Scientist: The target is a ubiquitin-like domain-containing protein from Nepetoideae.

Target sequence: MASESPADATDDRIRVMMESPTADYYIVLKETSKVEVLMESVRKRWGPEYFTLHHGSQLMESHKKLTAYNVRDGSVIKVSYFAEFP

Starting minibinder: NVSEKEVKETLKELDEVEKEFLKRLRKKGASKGEIEKAKKIFNQLRELFKKHPEFKKAMKRIIKKLRQNPDITVDHLQKYKDSFRELIRAHAQ

Backbone model:
Amino acid sequence: MASESPADATDDRIRVMMESPTADYYIVLKETSKVEVLMESVRKRWGPEYFTLHHGSQLMESHKKLTAYNVRDGSVIKVSYFAEFP
Amino acid sequence: NVSEKEVKETLKELDEVEKEFLKRLRKKGASKGEIEKAKKIFNQLRELFKKHPEFKKAMKRIIKKLRQNPDITVDHLQKYKDSFRELIRAHAQ
């Protein structure tokens, strides 16, 4: 009965794959979440490193929502670490 | 937060690294145009850091790489500056 409520916001969550040089993982969140939520998940897993996130060619900015970058269920977000070249 | 003293010290380190970098370029016979390009990139790094001093540790990482690797080219320097700008854009509030 309670699990059938159409007003339950759990149905608008999406699953996003975080693709990094060291490992991939999934995170489930609302598409209206800010990019900062994804960034905190990276920091939680690998500590306070410097990195950027991209969806396709778009650099993602922490204060903007995932919807600003057309992130959907099944989207892949690329994690790049800062200054990891010669 | 990053203090005014820490900003000044980091800018001094960046100035020192620039002098070392330009000396190496001149020794290798770099053109006047290449020297001016390197100077412009260092100016851009200084301006980005002054505006966003919360990225001191990232700037110090660039400084460290420039000191440790004397073979870094002007193209690599450009990539460090572009990466620093992108990092700021991605994380600055």
């Amino acid at each position: 009965m309670a699990s059938e409520s159409p007003a339950d916001a759990t149905d608008d969550r999406i699953r996003v794959m975080m693709e990094s040089p060291t490992a991939d993982y999934y995170i489930v969140l609302k598409e209206t979440s800010k990019v900062e939520v994804l960034m905190e998940s990276v920091r939680k897993r690998w500590g306070p490193e410097y990195f950027t996130l991209h969806h396709g060619s778009q650099l993602m900015e922490s204060h903007k929502k995932l919807t600003a970058y057309n992130v959907r269920d099944g989207s892949v977000i690329k994690v790049s670490y800062f200054a990891e070249f010669p | 937060n990053v203090s005014e003293k820490e900003v000044k010290e980091t800018l001094k380190e960046l100035d020192e690294v620039e002098k070392e970098f330009l000396k190496r370029l001149r020794k290798k016979g770099a053109s006047k145009g290449e020297i001016e390009k390197a100077k412009k990139i260092f100016n851009q790094l200084r301006e980005l850091f002054k505006k966003h001093p919360e990225f001191k540790k990232a700037m110090k990482r660039i400084i460290k790489k420039l000191r440790q690797n004397p073979d870094i080219t002007v193209d690599h320097l450009q990539k460090y500056k572009d990466s620093f700008r992108e990092l700021i854009r991605a994380h600055a509030q």

All structures and binding outcomes here are computed, not measured.

The first design puts isoleucine in place of Ala58, tyrosine in place of Arg61 and tyrosine in place of Ala92. Ala58 touches target Tyr50 and Phe82, Arg61 forms a salt bridge with target Glu49, and Ala92 grazes target Ser62 and His63. Is the predicted effect enhancing, neutral or detrimental?

Colleague: Strongly detrimental, with no reliable binding arrangement. Tyrosine cannot keep the salt bridge, which may contribute. The starting binder remains the parent sequence.

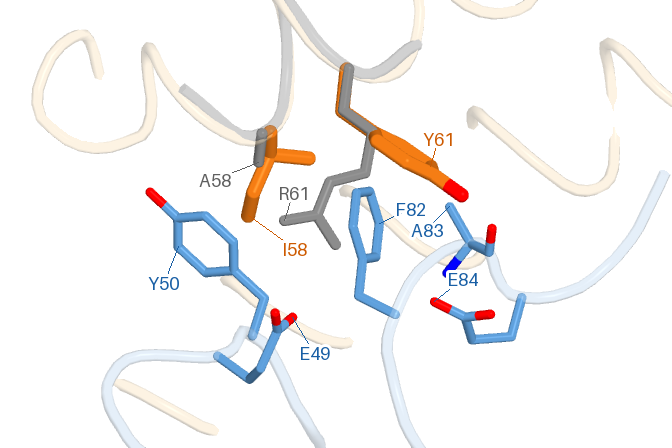
Tyrosine in place of Arg61 and isoleucine in place of Ala58, overlaid on the parent's pose near target Glu49, Tyr50 and Phe82, with old side chains gray, new ones orange and target residues blue. Here and below, any dashes link polar atoms that lie close in one sampled model; the text follows the consensus of the predictions, so the two can differ.

Scientist: On helix 4, Ser83 touches target Phe82 and Glu86 touches target Leu59. Would aspartate in place of Ser83 and glutamine in place of Glu86 help or hurt?

Colleague: They are predicted to help, and this becomes the parent sequence. Both contacts persist, while binder Tyr80 loses a hydrogen bond to the backbone of target Pro86. Neutral glutamine may suit a leucine neighbor better, but the contacts don't explain the gain.

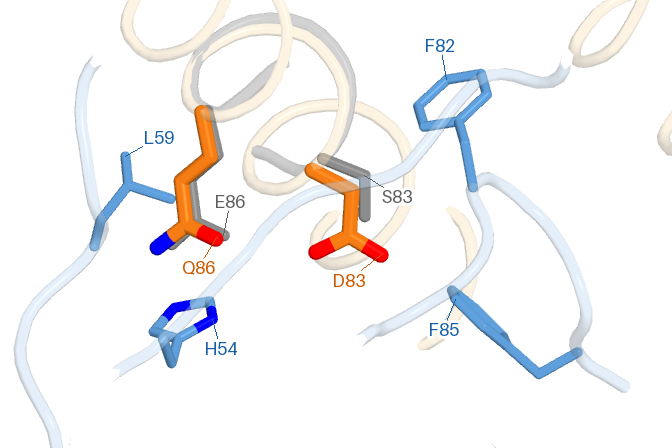
Glutamine in place of Glu86 and aspartate in place of Ser83, near target Leu59 and Phe82.

Scientist: Next come phenylalanine in place of Asn69, phenylalanine in place of Asp83 and serine in place of His91. Asn69 brushes target Pro86, and Asp83 meets target Phe82. His91 lies against target Met39 and Phe51, hydrogen bonding to Arg43 and the Phe51 backbone. Does affinity beat the parent's?

Colleague: No, predicted affinity is far poorer, and the binder's placement is uncertain. Serine is probably too short to replace the histidine's contacts, though no substitution can be blamed individually.

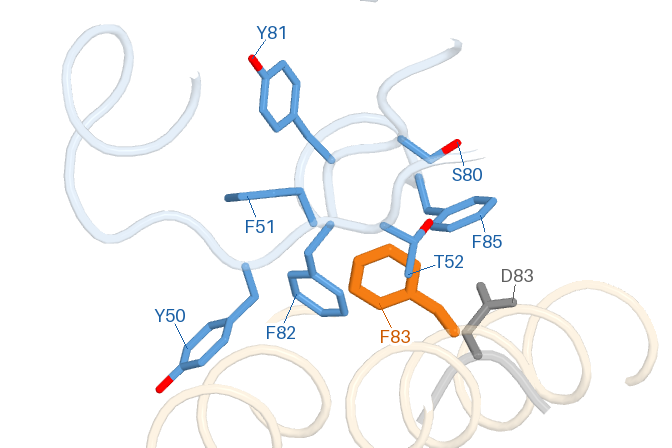
Phenylalanine in place of Asp83, with target Tyr50, Phe51, Phe82 and Phe85.

Scientist: Take methionine in place of Lys79, tryptophan in place of Gln86 and valine in place of Leu87. The originals touch, respectively, target Phe85, Leu59, and the aromatic group of Tyr50, Phe51 and Phe82. Does the grip weaken or strengthen?

Colleague: The modelled grip weakens greatly, and no convincing complex emerges. Valine has less reach than leucine and favors helices less, which could matter here.

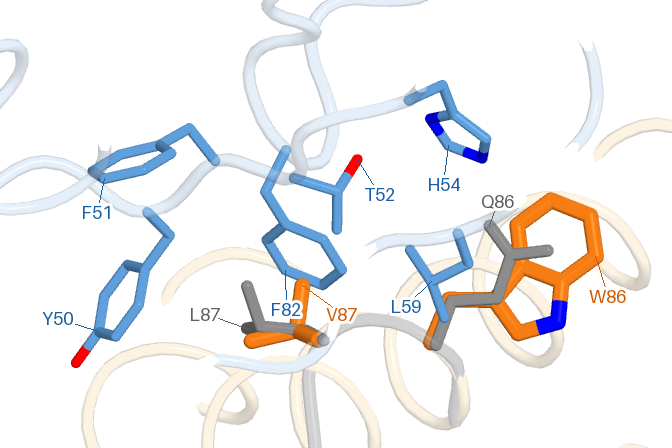
Tryptophan in place of Gln86 and valine in place of Leu87, overlaid on the parent's pose near target Tyr50, Phe51, Leu59 and Phe82.

Scientist: Consider arginine in place of Lys57, threonine in place of Lys79 and histidine in place of Arg89. The lysines touch target Tyr50 and Phe85, respectively; Arg89 touches target Leu59 and forms a salt bridge with Glu61. Upgrade or downgrade?

Colleague: A large predicted downgrade. Binder Arg57 and Arg61 gain hydrogen bonds to the target backbone, but Thr79 loses Phe85, and His89 offers Glu61 only a hydrogen bond. Those losses probably outweigh the gains.

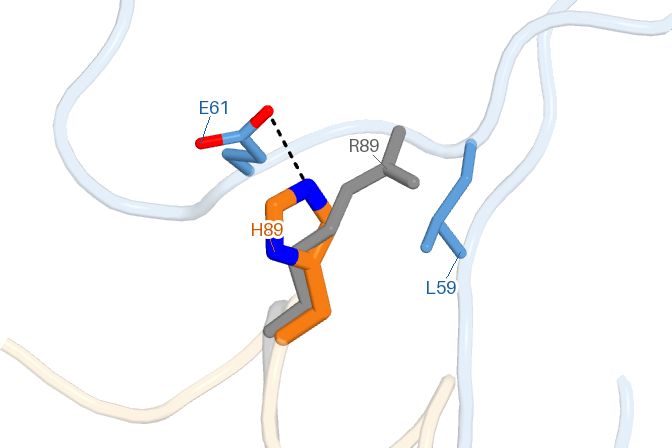
Histidine in place of Arg89, beside target Leu59 and Glu61.

Scientist: Now leucine in place of Ala58, tryptophan in place of Phe84 and tyrosine in place of Gln86. Ala58 meets target Tyr50 and Phe82, Phe84 also meets Phe82, and Gln86 meets target Leu59. Stronger or weaker binding?

Colleague: Much weaker in the prediction, with no dependable docking. Every substitution adds bulk, so crowding is plausible.

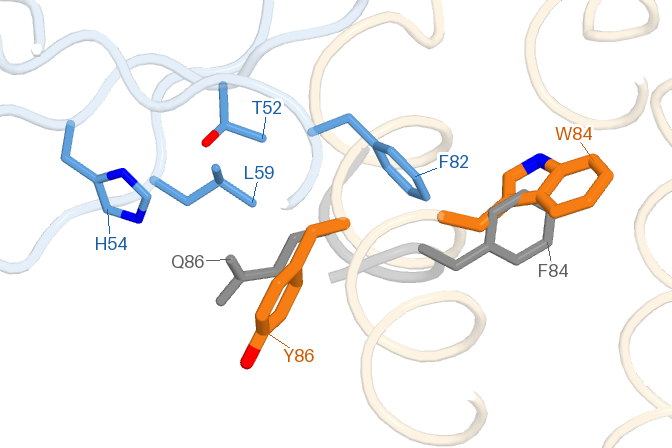
Tyrosine in place of Gln86 and tryptophan in place of Phe84, near target Leu59 and Phe82.

Scientist: How would you classify tryptophan in place of Leu87, which sits against the target's aromatic group, with serine in place of Arg89, the partner of target Glu61?

Colleague: Severely detrimental, as computed, leaving the binding mode unresolved. Serine gives up the charge pair, and tryptophan may be too large for leucine's space.

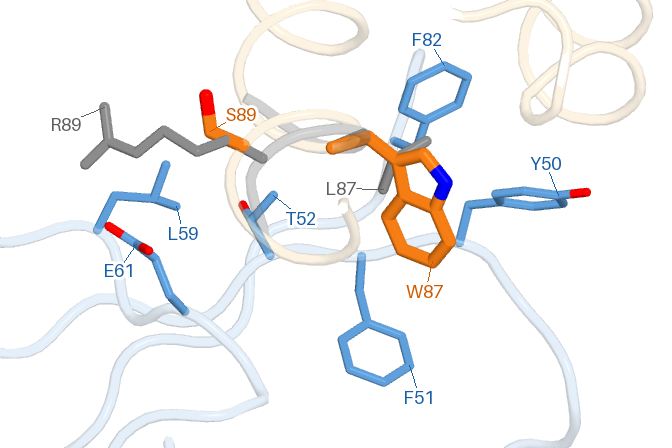
Tryptophan in place of Leu87 and serine in place of Arg89, near target Tyr50, Phe51, Glu61 and Phe82.

Scientist: Would phenylalanine in place of Ala58, phenylalanine in place of Asp83 and asparagine in place of Gln93 help or hurt? Ala58 touches target Tyr50 and Phe82, Asp83 touches Phe82, and Gln93 skims target Ser62.

Colleague: They help greatly in the prediction, and all carry forward into the new parent sequence. Phe83 nestles among target Tyr50, Phe51, Thr52, Ser80, Tyr81, Phe82 and Phe85. Phe58 lies against Tyr50 and Phe82, its backbone hydrogen bonding to Tyr50, and Asn93 hydrogen bonds to target His63. Burying rings in this aromatic patch probably pays. Yet Phe83 also appeared in the design with Phe69 and Ser91, so the accompanying substitutions evidently matter.

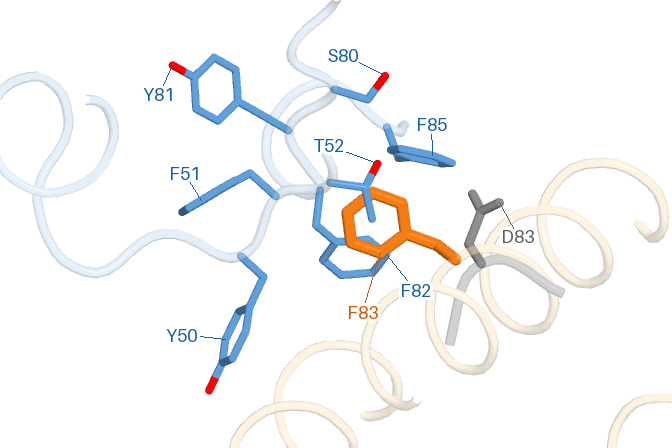
Phenylalanine in place of Asp83, with target Tyr50, Phe51, Phe82 and Phe85.

Scientist: Next are asparagine in place of Arg61, arginine in place of Lys65 and alanine in place of Leu87. Arg61 pairs with target Glu49 and touches Tyr50 and Phe82. Lys65 touches target Phe82 and Phe85 and hydrogen bonds to the backbone of Phe85 and Pro86. Leu87 now meets just Tyr50. Is affinity better than the parent's?

Colleague: No, it is expected to be far poorer. Arg65 keeps the backbone bonds, but Asn61 loses Glu49 and Tyr50, and Ala87 merely grazes target Thr52. The shortened side chains are the likely cost.

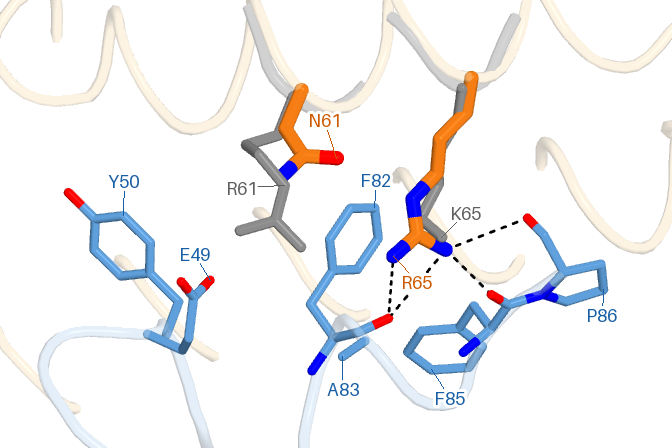
Arginine in place of Lys65 and asparagine in place of Arg61, near target Glu49, Phe82, Phe85 and Pro86.

Scientist: What happens to the grip with isoleucine in place of Lys65 and glutamine in place of Ala90? Lys65 holds the target's tail backbone; Ala90 touches target Leu59 and hydrogen bonds through its backbone to Ser62.

Colleague: It weakens in the model. Gln90 keeps the Ser62 bonds and adds others to the backbone of target Phe51 and Leu53. However, isoleucine's side chain cannot hydrogen bond to the tail, and binder Ile62 and Lys79 lose their aromatic contacts, which may cancel any benefit.

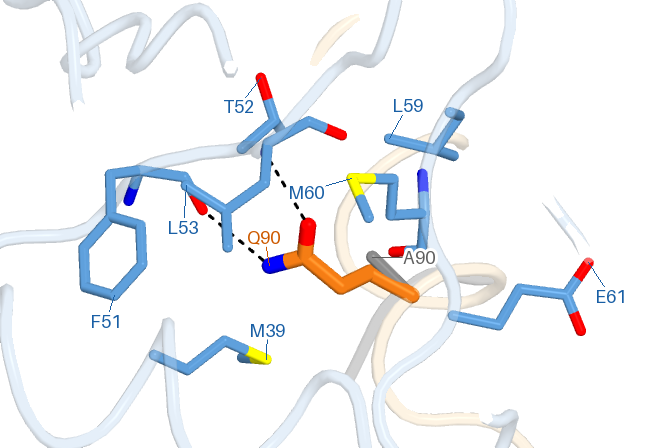
Glutamine in place of Ala90, near target Met39, Phe51, Thr52 and Leu53.

Scientist: Take valine in place of Lys65, tyrosine in place of Phe83 and tyrosine in place of Leu87. The originals engage the target's tail, aromatic patch and Tyr50, respectively. Upgrade or downgrade?

Colleague: A steep computed downgrade. Tyr87 keeps Tyr50, but Val65 loses the hydrogen bonds, and Tyr83 retains only target Phe82 and Phe85. Its hydroxyl may fit poorly where phenylalanine was buried.

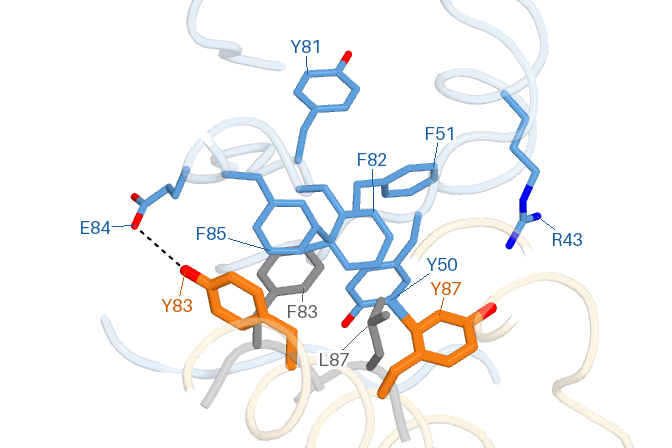
Tyrosine in place of both Phe83 and Leu87, near target Tyr50, Phe51, Phe82 and Phe85.

Scientist: Is binding stronger or weaker with lysine in place of Ala30, a loop residue without lasting target contact, and alanine in place of Tyr80, which touches target Phe82 and Phe85?

Colleague: Far weaker, by prediction. Lys30 stays off the interface, while Ala80 loses Phe85. The missing ring is the likelier cause, though an indirect effect of Lys30 remains possible.

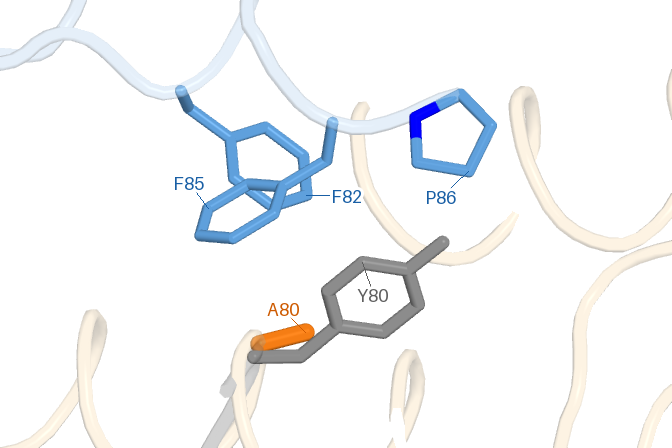
Alanine in place of Tyr80, near target Phe82, Phe85 and Pro86.

Scientist: Classify leucine in place of Phe58, arginine in place of Lys79 and phenylalanine in place of Arg89. The originals contact target Tyr50 and Phe82, Phe85, and Leu59 and Glu61, respectively.

Colleague: Detrimental, as modelled. Leu58 and Arg79 preserve their contacts, but Phe89 hardly reaches the target. The lost Glu61 salt bridge is the clearest suspect.

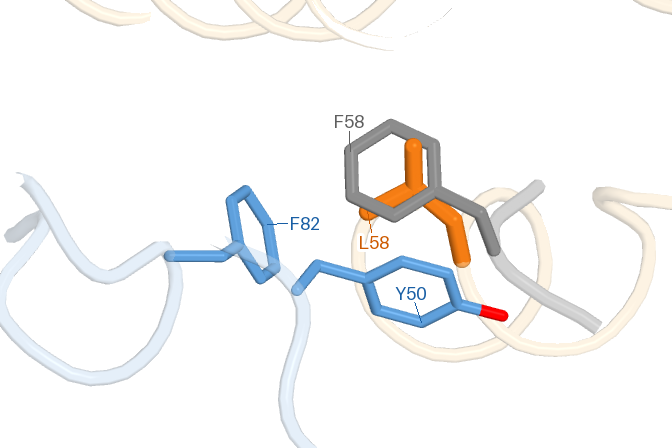
Leucine in place of Phe58, beside target Tyr50 and Phe82.

Scientist: Would proline in place of Arg61 and arginine in place of Leu87 help or hurt? Both originals touch target Tyr50, and Arg61 also pairs with Glu49.

Colleague: They are predicted to hurt badly, and the binder finds no trustworthy position. Proline removes the salt bridge and probably disrupts helix 3, while arginine brings charge to a hydrophobic contact.

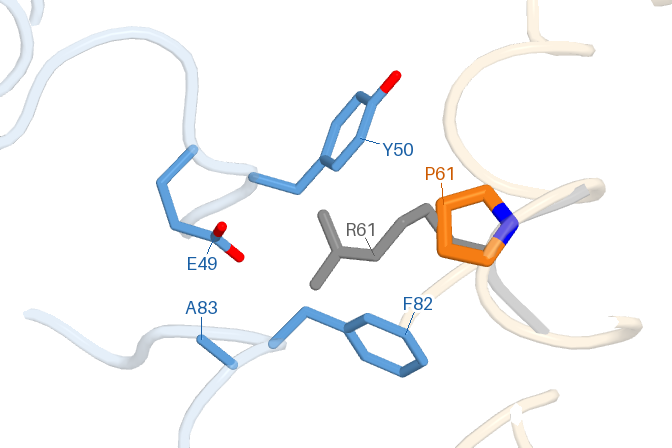
Proline in place of Arg61, overlaid on the parent's pose near target Glu49, Tyr50 and Phe82.

Scientist: Consider arginine in place of Phe58, methionine in place of Phe83 and threonine in place of Gln86. Both rings occupy the target's aromatic patch, and Gln86 touches target Leu59. Is affinity better than the parent's?

Colleague: No, computed affinity is much poorer, without a credible bound structure. Flexible chains probably fill the patch less well than rings.

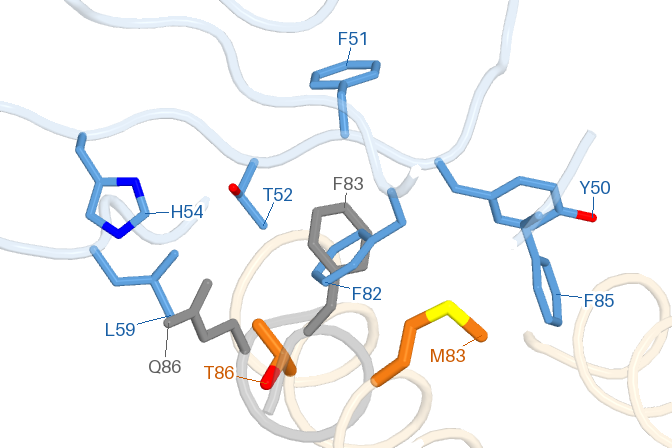
Methionine in place of Phe83 and threonine in place of Gln86, near target Tyr50, Leu59, Phe82 and Phe85.

Scientist: Do alanine in place of Phe58, tyrosine in place of His76 and tryptophan in place of Tyr80 weaken or strengthen the grip? Phe58 touches target Tyr50 and Phe82, His76 touches target Pro86, and Tyr80 touches Phe82 and Phe85.

Colleague: They weaken the predicted grip sharply. Tyr76 keeps Pro86 and Trp80 gains it, but both Ala58 and Trp80 lose Phe82. Leaving that ring less covered is probably costly.

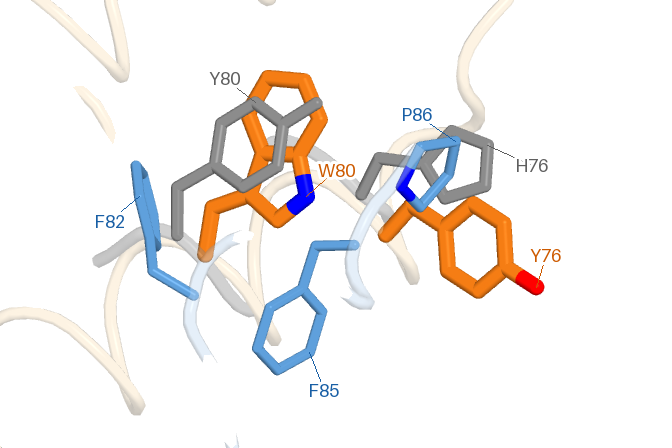
Tryptophan in place of Tyr80 and tyrosine in place of His76, near target Phe82, Phe85 and Pro86.

Scientist: Which design is best overall?

Colleague: The one carrying Phe58, Phe83, Gln86 and Asn93. It has a confidently modelled interface and is predicted to bind far better than the starting binder.

Final sequence: NVSEKEVKETLKELDEVEKEFLKRLRKKGASKGEIEKAKKIFNQLRELFKKHPEFKKFMKRIIKKLRQNPDITVDHLQKYKDFFRQLIRAHAN

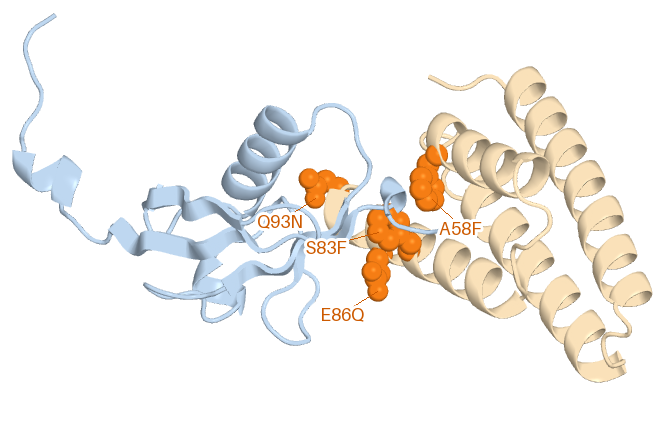
The final complex, with the target pale blue, the binder pale orange and side chains that differ from the start as orange spheres.

Scientist: What does this target want from a binder?

Colleague: The predictions favor covering target Tyr50, Phe82 and Phe85 with phenylalanines at binder positions 58 and 83, supported by Tyr80, Ile62 and a medium-sized hydrophobic Leu87. Around that core, they favor long, positive side chains: Arg61 for target Glu49, Arg89 for target Glu61, and Lys65 for the tail backbone. Neutral Gln86 and small Ala90 meet target Leu59, while His91 and Asn93 hydrogen bond to the target's Phe51 backbone and His63, respectively.

They disfavor losing the salt bridges, removing the core rings, resizing Leu87 and putting proline in helix 3. Because substitutions always came in groups, each single-position preference remains an inference.